Scientist: The target is an ATP-dependent endonuclease from Streptomyces, possibly just one domain of it: MTAKFAMSLMDDIDHPELVLFCEDDYAGTLIDALINQEDPDLGRRVEILAVGAASTVTTLGSLAAAGRLPGVSLGVLDADQRAQDGCVVLPGSQAPEKEVFDALDEAAWETVARRLDVRAGELLQAVDDARQIDNHHAWTRRVAEHLGPRVRTDRVWEAIAAVWAKDAVDPQERASFVNSIQQHLAIQS
The starting design is a 65-residue minibinder: QRRRRRYRRVMRKLLPQLREIVRLLEEVKEEDEDDEEAIEELEEEIEILWRALMRLLRRVRRARR

This is the structural model for those sequences.
């Protein structure tokens, strides 16, 4: 009986077995949503750390692959980046906000509106207005501002990410992404 | 509580330092990839900061309970 099996019998222990590092909190929220949709038990075993820049993720990923970072860790790059040693790439082909906003259809936005307890028509108008801005990094904040002064941007993004991970992302890409993390953890433990 | 808030504040100070040292390592590799001593020194600094972050992450997770 291995130590890993014994630890699984103590499911209520909060021990991060894997650290995933990513560019920012936007990416981190997507990673969390994808993992919890596919494998909630893995979600409890992972800690996600936003390190600030894609070049930081790739450099830390290279060091992790070289055995220089203690513990088990893996880089997660935005979908518009190339795969690198010690890193995997988010589903899709674009930066987080652009990928997610492009992927949600009207029914998905209605589900987001229900999660946020706002009118669907108001949310759809907010999204339409926000997307006219060239800087996609501002879209979620502009949606939150449109919805009201008490609506927090991080809450809006969490709702969007959850709906995207469940209903809009390609299920095979989601499964492949989570499987690559599971395989990394299995090999390195 | 007070311990959890303290740990998070320290983490927020360590992350910019980690990013800056990674940036310096990238510059050295681009400008003088043959300076193995400088590269190794920067990689060791990254390891030290990484260990500190991992310890703080574990404390933050325990404090959330």
């Amino acid at each position: 009986m291995t130590a890993k099996f014994a630890m699984s019998l103590m499911d209520d222990i909060d021990h991060p077995e894997l650290v995933l590092f990513c560019e920012d909190d936007y990416a981190g929220t997507l990673i969390d949503a994808l993992i919890n949709q596919e494998d909630p038990d893995l979600g409890r075993r992972v800690e996600i750390l936003a390190v600030g820049a894609a070049s930081t993720v790739t450099t830390l990923g290279s060091l992790a692959a070289a055995g220089r970072l203690p513990g088990v860790s893996l880089g997660v790059l935005d979908a518009d980046q190339r795969a690198q040693d010690g890193c995997v790439v988010l589903p899709g082909s674009q930066a987080p906000e652009k990928e997610v906003f492009d992927a949600l259809d009207e029914a998905a936005w209605e589900t987001v509106a229900r999660r946020l307890d706002v009118r669907a028509g108001e949310l759809l108008q907010a999204v339409d207005d926000a997307r006219q801005i060239d800087n996609h990094h501002a879209w979620t904040r502009r949606v939150a501002e449109h919805l009201g002064p008490r609506v927090r941007t991080d809450r809006v993004w969490e709702a969007i990410a959850a709906v995207w991970a469940k209903d809009a992302v390609d299920p095979q890409e989601r499964a492949s992404f989570v499987n690559s993390i599971q395989q990394h953890l299995a090999i390195q433990s | 509580q007070r311990r959890r808030r303290r740990y998070r504040r320290v983490m927020r100070k360590l992350l910019p330092q980690l990013r800056e040292i990674v940036r310096l390592l990238e510059e050295v590799k681009e400008e003088d990839e043959d300076d193995e001593e400088a590269i190794e020194e920067l990689e060791e600094e990254i390891e030290i900061l990484w260990r500190a972050l991992m310890r703080l992450l574990r404390r933050v997770r325990r404090a959330r309970r």

Where do they meet?

Colleague: The binder's two helices cover the target's helical stretch from S55 to L63, strand residues V19, F21 and E47, and loops around P16 and R68 to P70. All structures and binding outcomes here come from computation, not from experiments.

Scientist: What does E43W do, in the binder's second helix?

Colleague: It scores far below the starting design, which remains the baseline. The glutamate lies against target L63 and forms a salt bridge with R68. With tryptophan, no reliable placement emerges, perhaps because the ring is too bulky here.

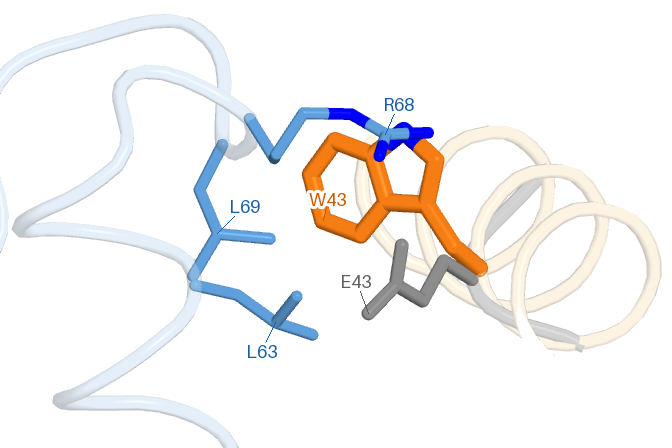
E43W is overlaid on the earlier pose near target L63, R68 and L69, with the old side chain gray, the new one orange and target residues blue. Only one of the repeated predictions is pictured each time, with dashes for its possible hydrogen bonds; some don't hold up in repeat predictions, and the text doesn't count them.

Scientist: And V22A with I46L, one in each helix?

Colleague: The pair underperforms badly in silico, leaving the binding mode uncertain. Binder V22 covers target T56 and T59, and I46 meets L63. Shrinking one and reshaping the other may loosen that packing, but either could be responsible.

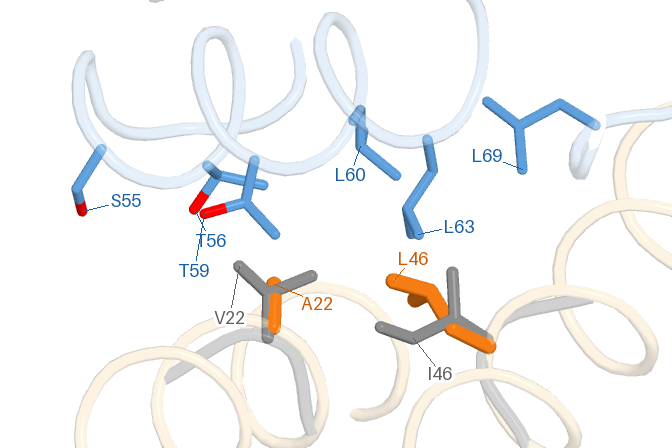
V22A and I46L are overlaid on the earlier pose near target T56, T59 and L63.

Scientist: What about E26N, in the first helix?

Colleague: It outperforms the baseline in silico and takes its place. Glutamate hydrogen-bonds to target S55 and T59, while asparagine keeps only the T59 bond. A shorter, neutral group may suit this uncharged polar patch.

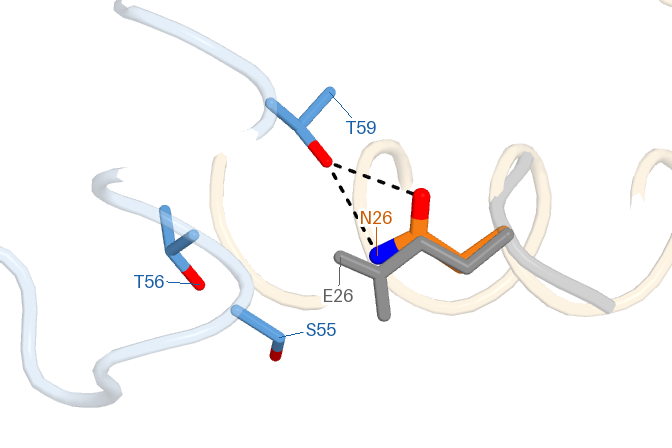
E26N is shown with target S55, T56 and T59.

Scientist: How does W50F fare, midway along the second helix?

Colleague: It is predicted to be helpful and is carried forward. Phenylalanine keeps tryptophan's contacts with target V19, F21, L69 and P70, giving up L49, S73 and a hydrogen bond to the P70 backbone. Elsewhere, binder V22 gains target L60, L57 gains P16 and R58 gains H15, although binder R19 leaves G52 and binder E47 loses its salt bridge to R68. The smaller ring may let the helices settle more closely.

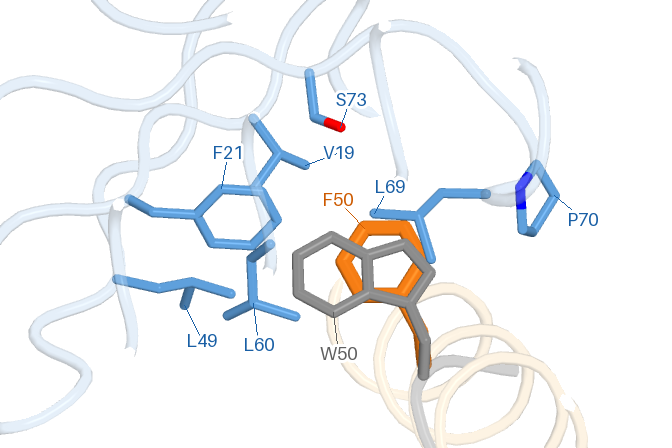
W50F is shown with target V19, F21, L69 and P70.

Scientist: What happens with E43D plus R59Q, both in the second helix?

Colleague: This candidate scores far below the baseline and finds no dependable pose. Aspartate keeps the charge but may be too short to reach target L63 and R68. Binder R59 has no lasting target contact, though its replacement could still contribute.

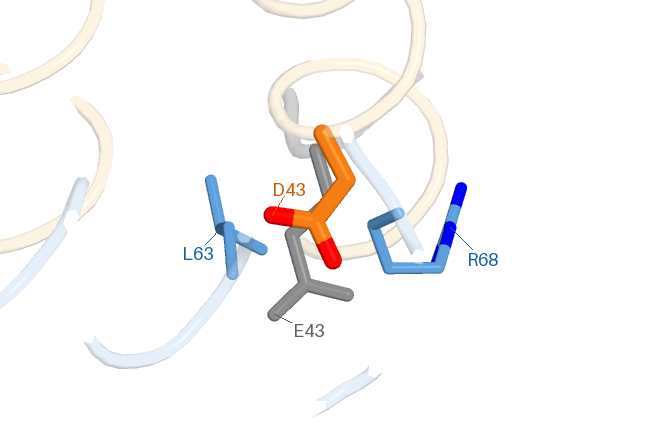
E43D is shown with target L63 and R68.

Scientist: And L18H, in the first helix?

Colleague: The prediction is that it is very harmful, with no convincing complex. Leucine rests against target L60, and a polar ring probably makes a poor partner for that hydrophobic side chain.

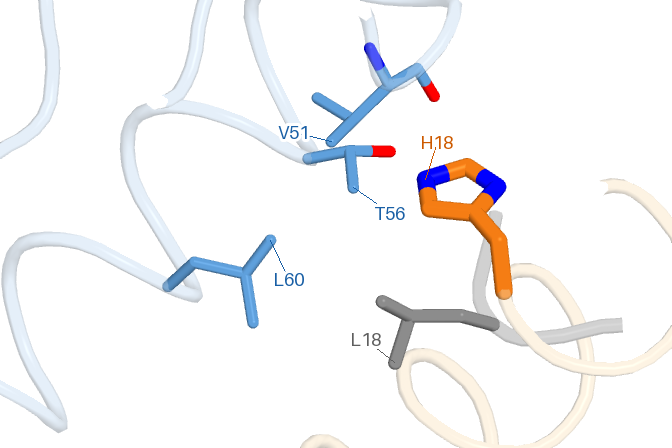
L18H is shown with target V51, T56 and L60.

Scientist: What about E43I with R61W, along the second helix?

Colleague: Together they score above the baseline, and both are kept. Isoleucine trades the salt bridge for nonpolar contact with target R68 and still meets L63. Binder R61 touches target D14 to P16 and hydrogen-bonds to the backbones of D14 and R44. Tryptophan spreads across I13 to P16 and R44 to V46, and hydrogen-bonds to target E47. Binder F50 loses target V19. The broader coverage plausibly helps, but neither replacement is tested alone.

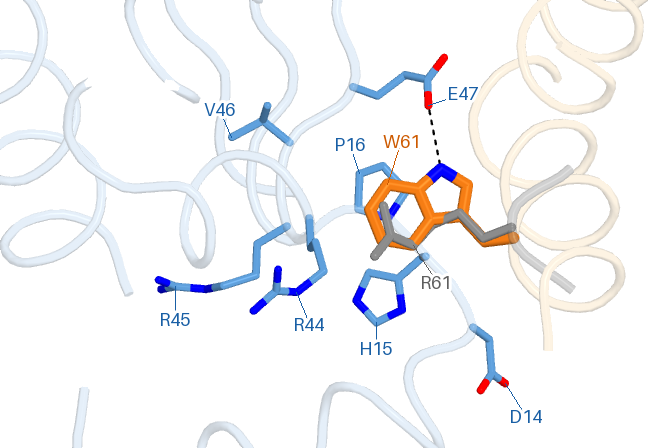
R61W is shown with target D14 to P16 and R44 to E47.

Scientist: How does L57F do, a turn away?

Colleague: It underperforms heavily in silico. Phenylalanine meets target P16 and E47 just as leucine does, but the binder shifts. Its M54 loses target V19, R62 loses D14, and W61 loses the bond to target E47. The ring may wedge its neighbours away.

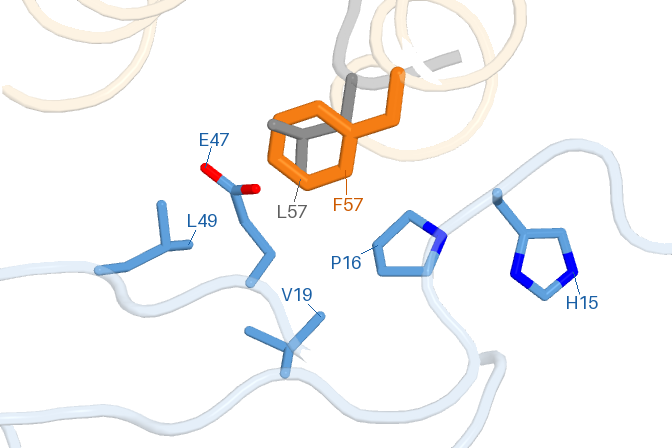
L57F is shown with target P16, V19 and E47.

Scientist: And L57I with R58S?

Colleague: That pair is predicted to be harmless, scoring about level, so the baseline stands. Isoleucine keeps target P16 and E47 and adds L49. Serine only grazes D14 and H15, where arginine rests on H15. Both may be tolerated, or a gain may offset a loss.

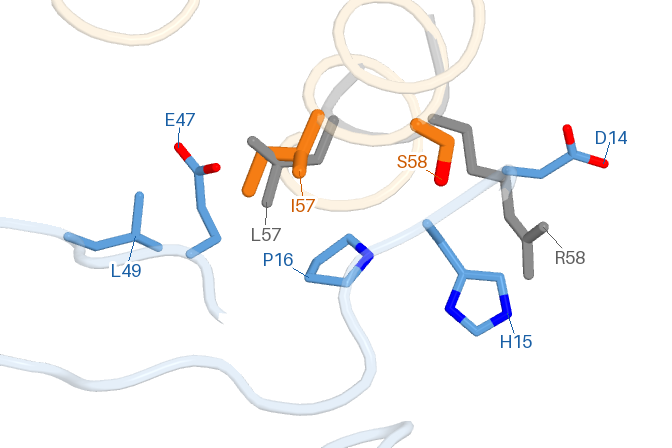
L57I and R58S are shown with target D14, H15, P16, E47 and L49.

Scientist: What about V22I in the first helix with R65M at the binder's tail?

Colleague: The candidate scores below the baseline. Isoleucine keeps valine's partners, target T56, T59 and L60. Methionine settles on I13, whereas arginine just brushes D12 to D14. The binder moves, and W61 loses its bond to target E47. Extra bulk at 22 might be the cause, but the tail could be too.

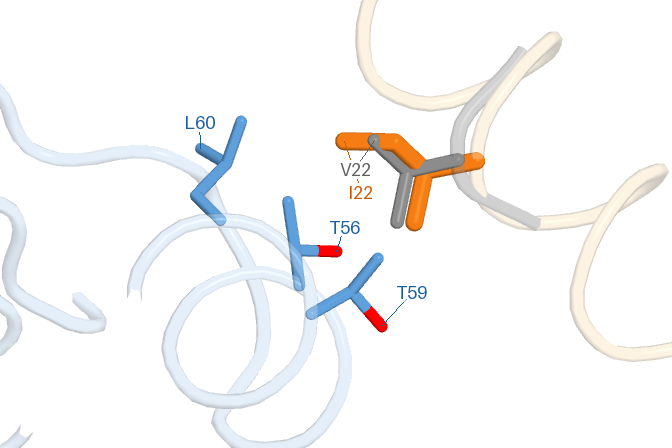
V22I is shown with target T56, T59 and L60.

Scientist: And D32A, in the loop between the binder's helices?

Colleague: It is predicted to be strongly harmful, and the pose becomes unreliable. The aspartate has no persistent target contact, so the interface doesn't explain this. It might support the binder's own turn.

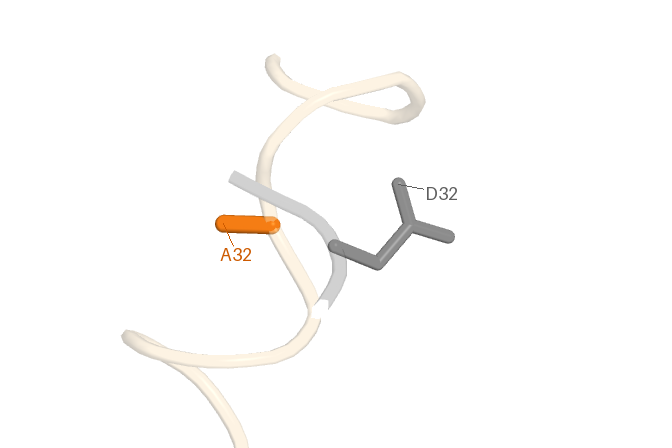
D32A is overlaid on the earlier pose, with no target residue close enough to draw.

Scientist: What does Q17R do, in the first helix?

Colleague: It underperforms in silico. Neither side chain consistently touches the target, and binder F50 even regains target V19. The contacts leave the decline unexplained.

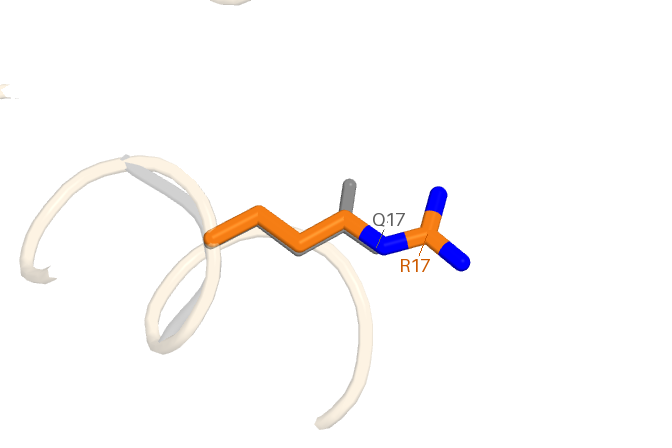
Q17R is shown, with no target residue close enough to draw.

Scientist: How about R8A in the first helix with I43V in the second?

Colleague: These score below the baseline. Position 8 stays off the target, and valine meets L63 and R68 as isoleucine does. Binder W61 swaps its hydrogen bond from target E47 to the H15 backbone. Valine may fill the space less well, but the two effects can't be separated.

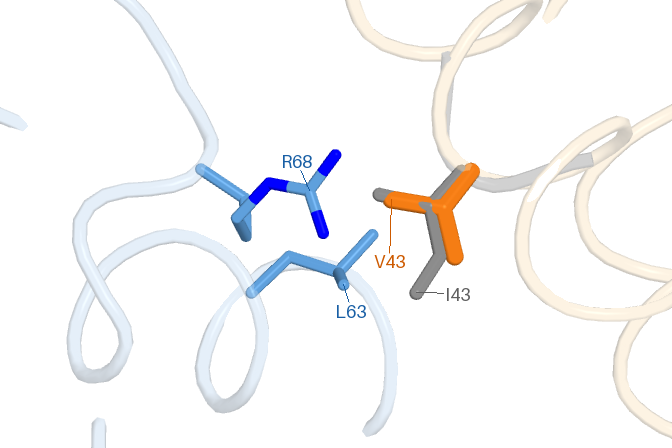
I43V is shown with target L63 and R68.

Scientist: And R51A, in the second helix?

Colleague: The replacement is predicted to be harmful. Arginine lies against target P70, which alanine hardly reaches, and the pose changes, although binder F50 picks up target V19. The long side chain may help brace the binder against that loop.

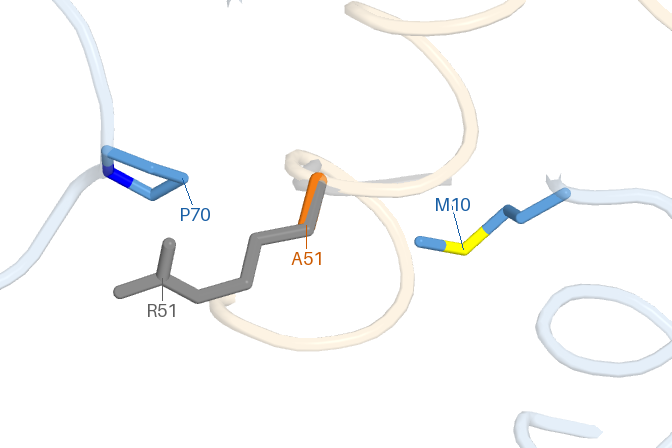
R51A is shown near target M10 and P70, with the old binder overlaid on the new pose.

Scientist: What about binder E47A with R58L, also in that helix?

Colleague: The pair scores far below the baseline. Binder E47, which by now has its salt bridge to target R68 back, becomes an alanine that only skims R68 to P70. Leucine keeps little of arginine's contact with H15. The binder shifts, with L57 losing target P16, W61 losing V46 and R62 losing D14. The missing charge pair is a plausible cause, though it isn't isolated.

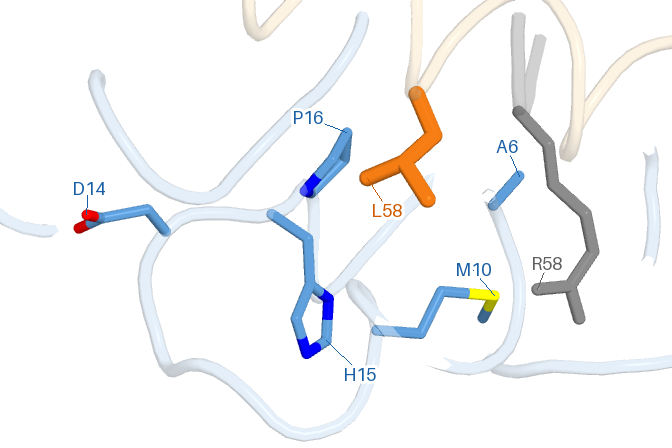
R58L is shown with target D14, H15 and P16.

Scientist: Which design comes out best overall?

Colleague: The one carrying E26N, E43I, W50F and R61W, which far outperforms the start in silico and has a confidently predicted interface: QRRRRRYRRVMRKLLPQLREIVRLLNEVKEEDEDDEEAIEELIEEIEILFRALMRLLRRVWRARR

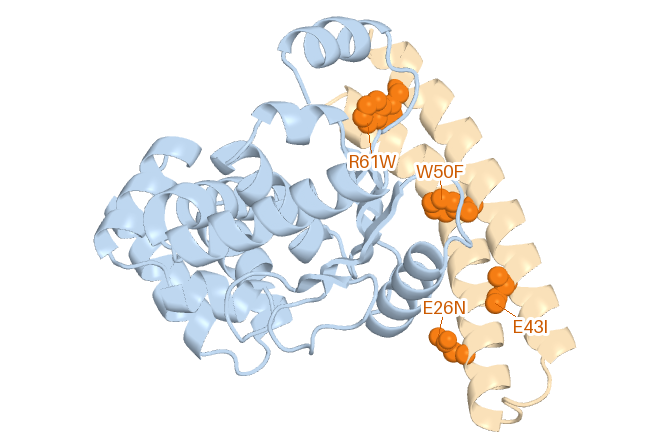
The final complex shows the target in pale blue, the binder in pale orange and the side chains changed from the start as orange spheres.

Scientist: So what does this target want from a binder?

Colleague: The predictions favor closely fitting hydrophobic side chains: binder L18 and V22 by target L60, I43 and I46 by L63, F50 against F21, L69 and P70, and leucine or perhaps isoleucine at 57 by P16. Tryptophan at 61 covers the target's I13 to P16 and R44 to V46, though its benefit is seen only alongside I43.

Around these, the predictions favor a neutral hydrogen-bonding partner at 26 for target T59 and a long side chain at 51 for P70. Binder E40 and E47 supply negative charge for target R68, and R62 pairs with D14.

They argue against tryptophan at 43, phenylalanine at 57, histidine at 18 and alanine at 51. Binder Q17 and D32 are also worth keeping, since replacing either is predicted to hurt even without steady target contact.